# Reshaping a nanobody against a bacterial molybdopterin oxidoreductase

A lone phenylalanine, set in a helix, is the only aromatic residue at this site on a bacterial molybdopterin oxidoreductase. Most of the surface around it is loop. The binder is a nanobody, and both chains are numbered sequentially, without an antibody numbering scheme.

Target sequence, possibly one domain of the enzyme: MSDLPALDRLTCVLCPVGCELEVRRDATGELEIHGNQCDKGVPFAIEEVLHPKRNLATSVPVRGTPAKMASVRLSGPVPREFVFPILAEIAKLRPEAPVRRGQVLIADVLGTGVDVIATRTVG

Starting nanobody: QVQLQESGGGLVQAGGSLRLSCAASGNIDGISKMGWYRQAPGKERELVASINALGYTEYADSVKGRFTISRDNAKNTVYLQMNSLKPEDTAVYYCAATQRRIAIGPGEPGGVTNYWGQGTQVTVSS

This is the structural model for those sequences.
């Protein structure tokens, strides 16, 4: 039994097996991955622990409509450290109505490979 | 418009180093990514390295560990430090920048525009 505390628990998403992975640090500070049933689970878990990612959804003001706000999301997750810079970019949005569900409001925000997308129609 | 000016190319012996520079000027607001591509004779242009507005970098497998991209935001300039050069690195190197378009008008989608420099020749002799 390891005497090191677990850093995180996660589910491997590389195949339908869905292994429950446990991540710990060994005595030298290196990551130990447990619970994988194939070799790909180890690098997957290391990446998730070292580079945690977040999805983001929020609202933006819309001009030209009584509703005033449109909901938006990112097209995919981003590294955790990108969340506040992305929110600052989103805070600059003032689209004119109509805003359509699925409309890309910012493409490739801050060069991250993800878009800011409206999630419902307003106006 | 965005203008990109490359410098630093030239002839170097294998094992040597070069540092490329690319300065962006003009309407640079909204540049989200800059990087370097290269094109050897008879080959397609390929990504070498890129860096986004948050400092996240990407490298072609063929240059990992030898090339380093960096950015000076105050000068709107990116650099490519190329070490341990090989004859296979011989190519025209192009600076590229991606500028985002934010949706403003009714129903208008956001998008990106890509800009390219004129290219700078790098020749690595054996």
């Amino acid at each position: 039994m390891s005497d090191l505390p677990a850093l995180d628990r996660l589910t491997c998403v590389l195949c339908p097996v869905g292994c429950e992975l446990e991540v710990r640090r060994d005595a030298t500070g290196e990551l130990e991955i447990h619970g994988n049933q194939c070799d790909k689970g180890v690098p997957f878990a290391i990446e998730e622990v070292l580079h945690p990612k977040r999805n983001l959804a929020t609202s933006v003001p819309v001009r030209g409509t009584p509703a005033k706000m449109a909901s938006v999301r990112l097209s995919g997750p981003v590294p955790r450290e990108f969340v506040f810079p992305i929110l600052a970019e989103i805070a600059k949005l003032r689209p004119e109505a109509p805003v359509r569900r699925g409309q890309v409001l910012i493409a490739d925000v801050l060069g991250t490979g993800v878009d800011v997308i409206a999630t419902r129609t307003v106006g | 418009q965005v203008q990109l000016q490359e410098s630093g190319g030239g002839l170097v012996q294998a094992g040597g180093s070069l540092r490329l520079s690319c300065a962006a000027s003009g309407n640079i607001d909204g540049i989200s990514k800059m990087g370097w591509y290269r094109q050897a004779p008879g080959k397609e242009r390929e990504l070498v390295a890129s860096i986004n507005a948050l400092g996240y970098t990407e490298y072609a497998d063929s240059v990992k560990g030898r090339f380093t991209i960096s950015r000076d935001n105050a000068k709107n300039t990116v650099y490519l430090q190329m070490n341990s050069l090989k004859p296979e690195d011989t190519a025209v190197y192009y600076c590229a920048a991606t500028q985002r378009r934010i949706a403003i008008g009714p129903g208008e989608p956001g998008g990106v525009t890509n800009y390219w420099g004129q290219g700078t020749q790098v020749t690595v002799s054996s």

All structures and outcomes here come from computer prediction, and none is confirmed by experiment. Each variant is compared with its parent, the best design up to that point. Residues belong to the nanobody unless marked as the target's.

## R101Y, A103W and P106W

What do three aromatic substitutions in CDR3 do?

Result: Computed binding goes down sharply. In the parent, R101 grazes target L105, A103 rests against that leucine and hydrogen-bonds to its backbone, and P106 lies on target E96. The variant has no reliable pose. The rings may crowd the loop, but their effects cannot be separated.

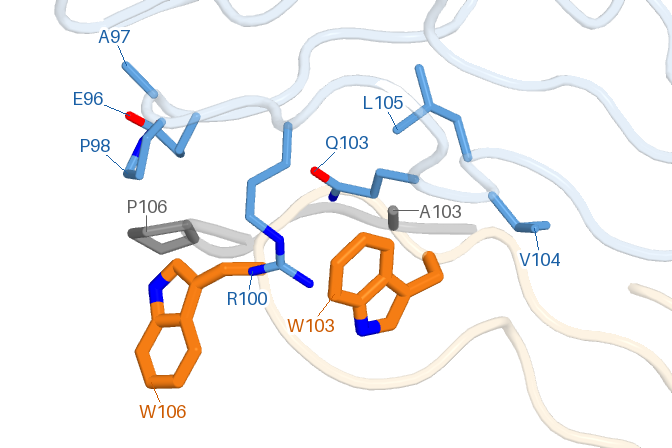
A103W and P106W near target E96, P98 and L105, with old side chains gray, new ones orange and target residues blue. Dashes in these pictures mark polar contacts in a single prediction; the text counts only contacts that most of the models share.

## R100L

What happens when leucine replaces this CDR3 arginine?

Result: The substitution is predicted to be very damaging. R100 forms a salt bridge with target E89, while lying near the like-charged target K92. Leucine yields no dependable pose, perhaps because its side chain can make no polar contact here.

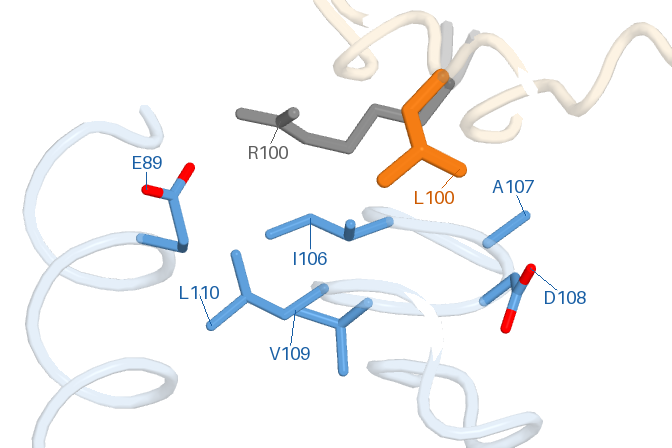
R100L near target E89, A107 and D108.

## S32I

How does isoleucine compare with serine in CDR1?

Result: Computed binding goes up greatly. S32 touches only target L110, whereas I32 spreads across target D108, L110 and G111. Elsewhere, I102 gains contact with target K92. The larger hydrophobic side chain probably covers this loop more fully, and the variant becomes the parent.

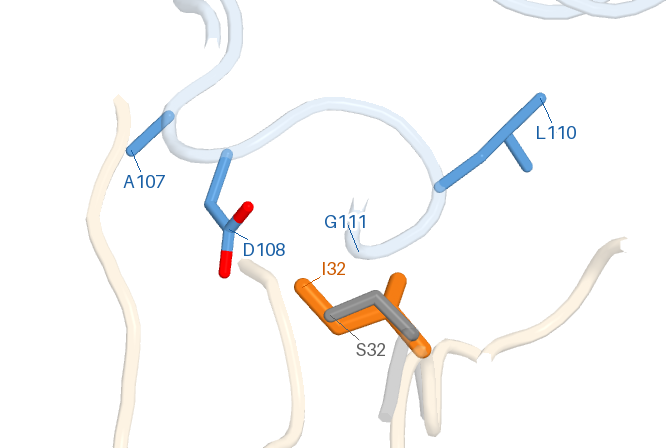
S32I beside target D108, L110 and G111.

## K33N and I104K

What follows from removing a lysine in CDR1 and adding one in CDR3?

Result: The pair is predicted to boost binding. N33 gives up the contact that K33 makes with target G111, while K104 keeps the isoleucine's backbone hydrogen bond to target E96. These contacts do not explain the gain. Both substitutions carry forward.

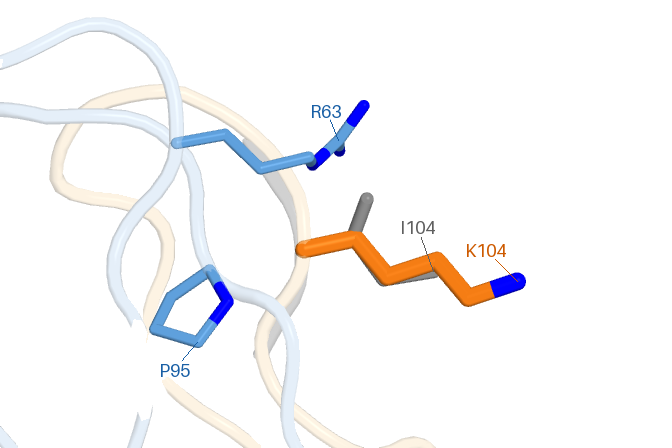
I104K with target R63 and P95.

## A53M, L54N and R100T

How does the design respond to two CDR2 substitutions plus threonine in CDR3?

Result: Predicted binding falls steeply, and no convincing complex emerges. In the parent, A53 touches target L110, L54 nestles against target F82, P85 and L110, and R100 pairs with target E89. Polar asparagine seems a poor match for that hydrophobic patch, though any of the three could be responsible.

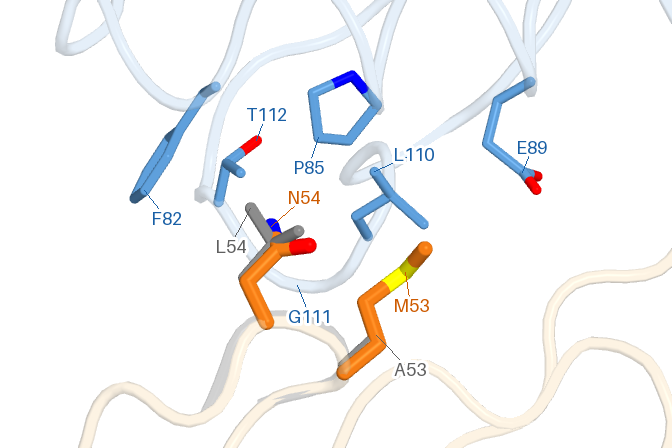
L54N and A53M overlaid on the parent's pose, near target F82, P85 and L110.

## I32E, L54F and G107R

What comes of one substitution in each CDR?

Result: Together they are predicted to diminish binding severely, leaving the pose uncertain. Glutamate brings negative charge to where I32 meets target D108, and phenylalanine enlarges the side chain facing target F82. Arginine may restrict G107, whose backbone bonds to target P98. Each is a plausible cause.

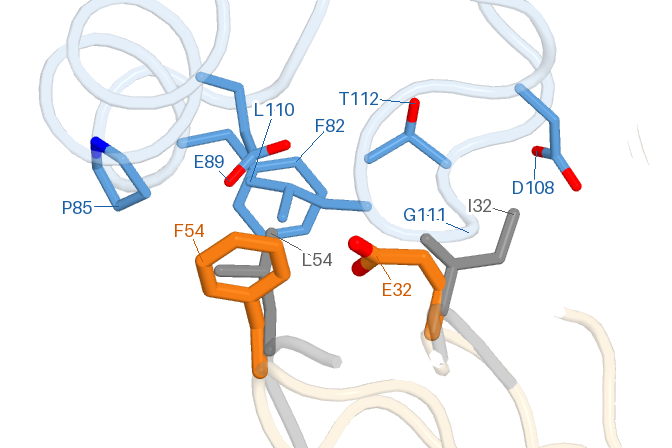
L54F and I32E placed on the parent's pose, near target F82, D108 and L110.

## Y56Q, R100S and A103F

What if CDR2 loses a ring while CDR3 gains one and loses a charge?

Result: The combination is predicted to be advantageous and becomes the parent. Q56 stays against target F82 but drops the tyrosine's hydrogen bond to target E81. S100 trades the salt bridge for a hydrogen bond to the backbone of target A107, so that charge pair is dispensable here. F103 keeps its backbone bond and packing with target L105 and also reaches target P95 and Q103, possibly burying more surface.

Nearby, P106 shifts from target E96 to target P98. G107 loses its bond to that proline, and I102 leaves target K92.

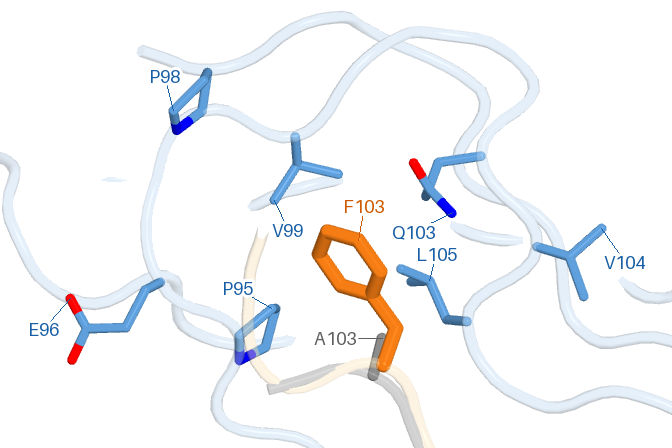
A103F among target P95, Q103 and L105.

## I102D, F103K and P106V

How does CDR3 fare with two new charges and a valine?

Result: Computed binding drops heavily, with no trustworthy pose. In the parent, I102 sits against target L93 and I106, F103 against target P95 and L105, and P106 against target P98. Charges are probably costly on such nonpolar surfaces, and valine may also alter the loop's shape.

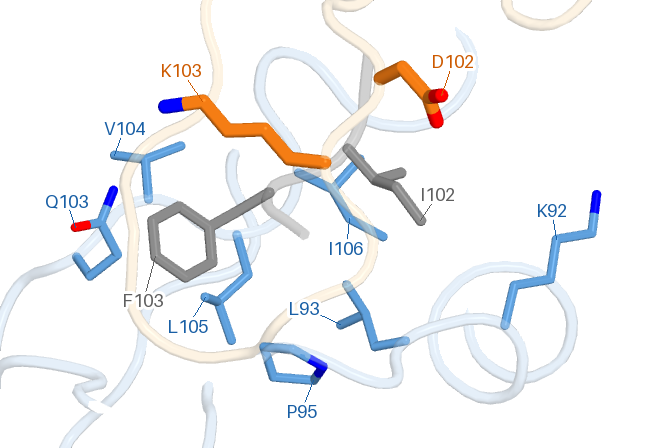
F103K and I102D overlaid on the parent's pose, near target L93, P95, L105 and I106.

## S100N and P106A

What is the effect of asparagine and alanine at these CDR3 positions?

Result: A large loss of binding is predicted, and the pose is unresolved. Asparagine may not reproduce the serine's bond to target A107, while alanine lacks the rigid ring that P106 sets against target P98. Neither is tested alone.

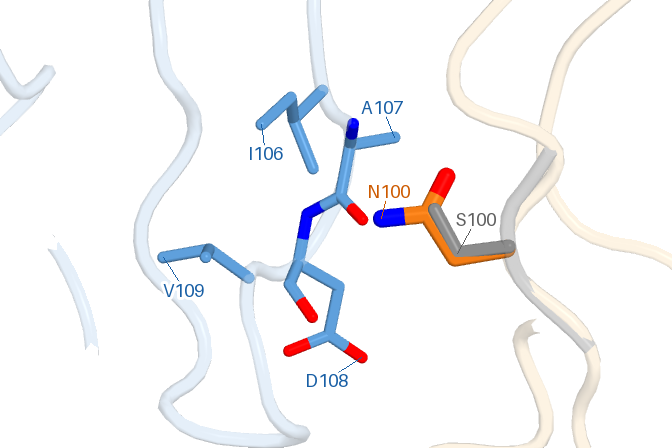
S100N placed on the parent's pose, near target A107 and D108.

## I32K, N52Y and A53M

What do longer side chains in CDR1 and CDR2 bring?

Result: They are predicted to be highly damaging. All three original residues meet the target's L110–G111 turn: I32 covers it, and N52 and A53 hydrogen-bond to its backbone. The variant finds no reliable pose, suggesting that this close fit is disturbed.

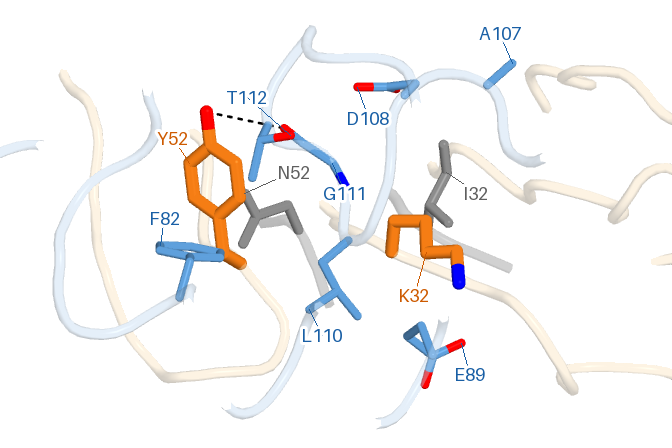
I32K and N52Y around target D108, L110 and G111.

## I32S and F103A

What happens when these two positions return to their starting residues?

Result: Computed binding goes far down. S32 retains only target L110, and A103 holds target L105 but loses target P95 and Q103. K104 also loses its backbone bond to target E96. P106, G107 and E108 regain their starting contacts with target E96, P98 and Q103, which apparently does not make up for the losses.

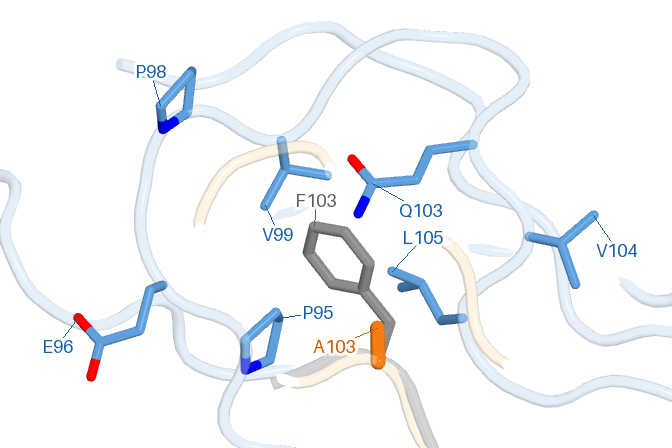
F103A near target P95, Q103 and L105.

## P106W

What does tryptophan do here on its own?

Result: It is predicted to diminish binding drastically. P106 lies against target P98, and its replacement has no credible pose. Proline's compact shape or its restraint on the backbone probably matters. This substitution might also account for the loss in the first variant.

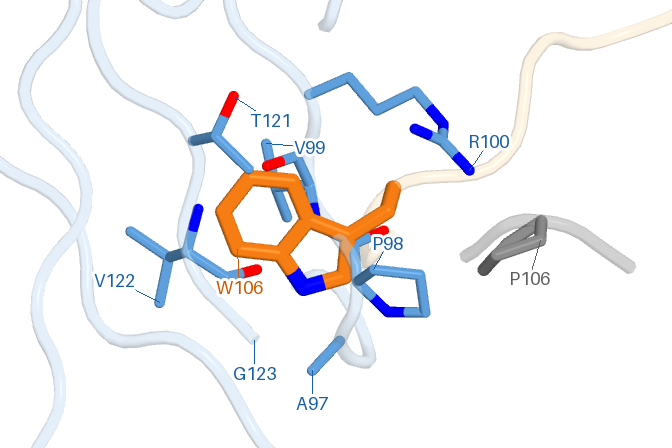
P106W overlaid on the parent's pose, near target A97, P98 and V99.

## N52M and Q56H

How do methionine and histidine fare in CDR2?

Result: Computed binding declines steeply, and the nanobody cannot be placed with confidence. Methionine cannot make the side-chain hydrogen bond that N52 offers the backbone of target G111. That is a likely cost, although histidine may also change the contact with target F82.

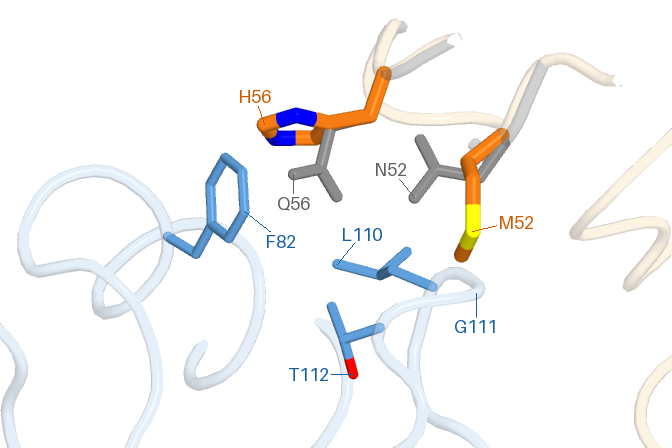
N52M and Q56H placed on the parent's pose, near target F82 and G111.

## I32S

What does serine alone do at this CDR1 position?

Result: Predicted binding goes down. Contact with target D108 and G111 disappears and target L110 remains, while V112 settles against target A107. The loss is smaller than with I32S and F103A together, which suggests that F103 makes its own contribution.

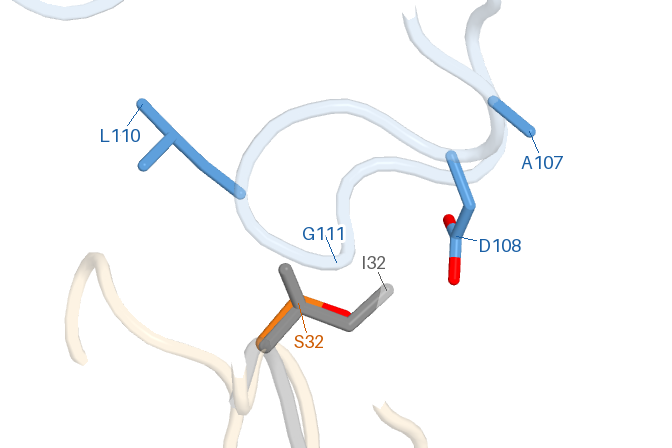
I32S beside target D108, L110 and G111.

## G105M and P106M

What comes of adjacent methionines in CDR3?

Result: The pair is predicted to be severely damaging, and no dependable pose remains. In the parent, G105 only brushes target E96, and P106 rests on target P98. Glycine and proline often shape turns, so the loop may lose its geometry.

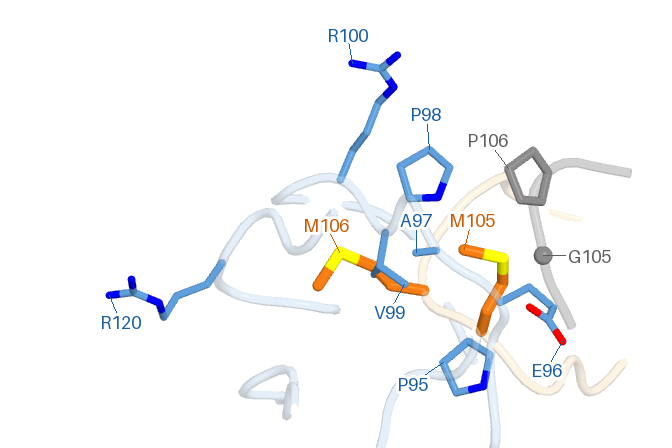
P106M and G105M overlaid on the parent's pose, near target E96 and P98.

## A53P

How does proline compare with alanine in CDR2?

Result: The substitution is predicted to be tolerated, with binding about unchanged. P53 still touches target L110 but, having no amide hydrogen, loses the backbone bond to it. N52 gains a bond to that same backbone, which may compensate. The parent keeps A53.

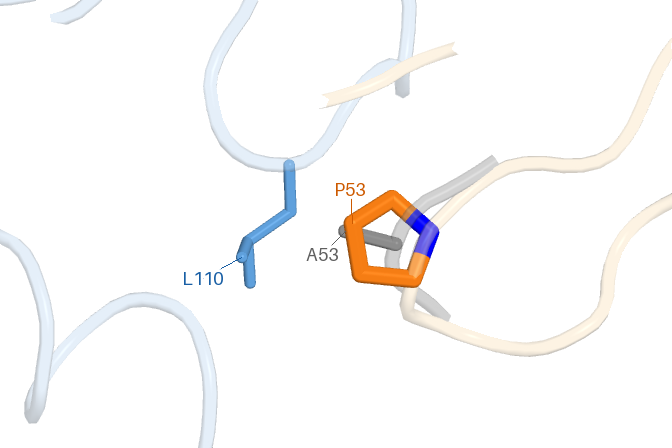
A53P beside target L110.

## L54I, F103A and V112P

What follows from these nonpolar substitutions in CDR2 and CDR3?

Result: Computed binding goes down markedly, and the nanobody adopts a different pose. I54 leaves target F82, P85 and L110 and only skims target A88. A103 bonds to the backbone of target N55 instead of target L105. Where V112 grazes target A107, P112 lies against target A57, T58 and S71. Weakening two hydrophobic anchors at once may release the original pose.

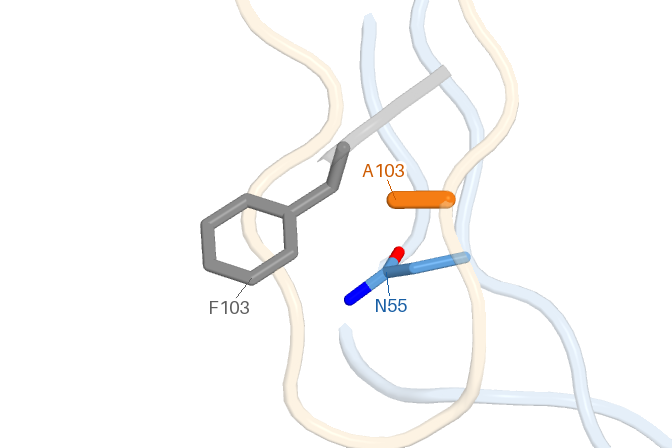
F103A near target N55, with the parent laid onto the new pose.

## A53F, S100N and F103I

What if CDR2 gains a phenylalanine while CDR3 takes asparagine and isoleucine?

Result: The set is predicted to diminish binding greatly, with no reliable pose. Phenylalanine may crowd target L110, asparagine may upset the bond to target A107, and isoleucine may not span target P95, Q103 and L105 as F103 does. The causes remain entangled.

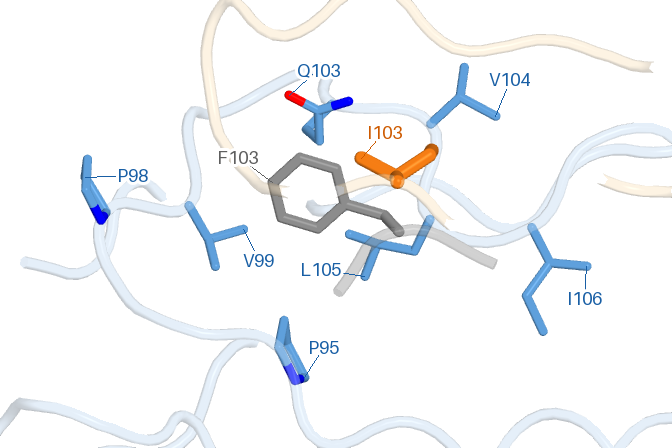
F103I placed on the parent's pose, near target P95, Q103 and L105.

## The final design

The best design carries S32I, K33N, Y56Q, R100S, A103F and I104K. Its computed binding is far above that of the start, and its interface is confidently predicted.

Final nanobody: QVQLQESGGGLVQAGGSLRLSCAASGNIDGIINMGWYRQAPGKERELVASINALGQTEYADSVKGRFTISRDNAKNTVYLQMNSLKPEDTAVYYCAATQSRIFKGPGEPGGVTNYWGQGTQVTVSS

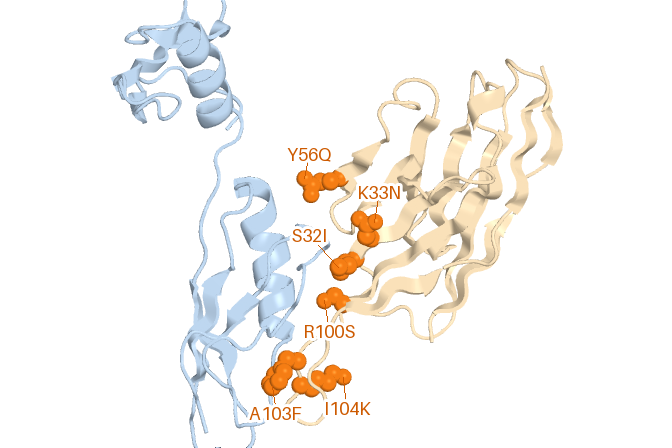
The final complex, with the target pale blue, the nanobody pale orange and the substituted side chains as orange spheres.

## What this target wants

The predictions favor hydrophobic cover on the target's L110–G111 turn, with I32 the best-supported gain. In CDR2 they favor a small residue at 53, either alanine or proline. They also point to keeping N52 for its bond to target G111 and L54 for the patch around target F82, though these two are changed only in combinations.

In CDR3, the favored arrangement has hydrophobic I102 against target L93 and I106, aromatic F103 over target P95 and L105, and P106 against target P98. Backbone bonds from positions 103 and 104 tie the loop to the target, and small, polar S100 reaches target A107.

The predictions argue against leucine at 100, serine at 32 and tryptophan at 106, and every variant that replaces P106 fares badly. With less certainty, they also discourage charges at 32, 102 and 103 and bulky side chains at 52 and 53.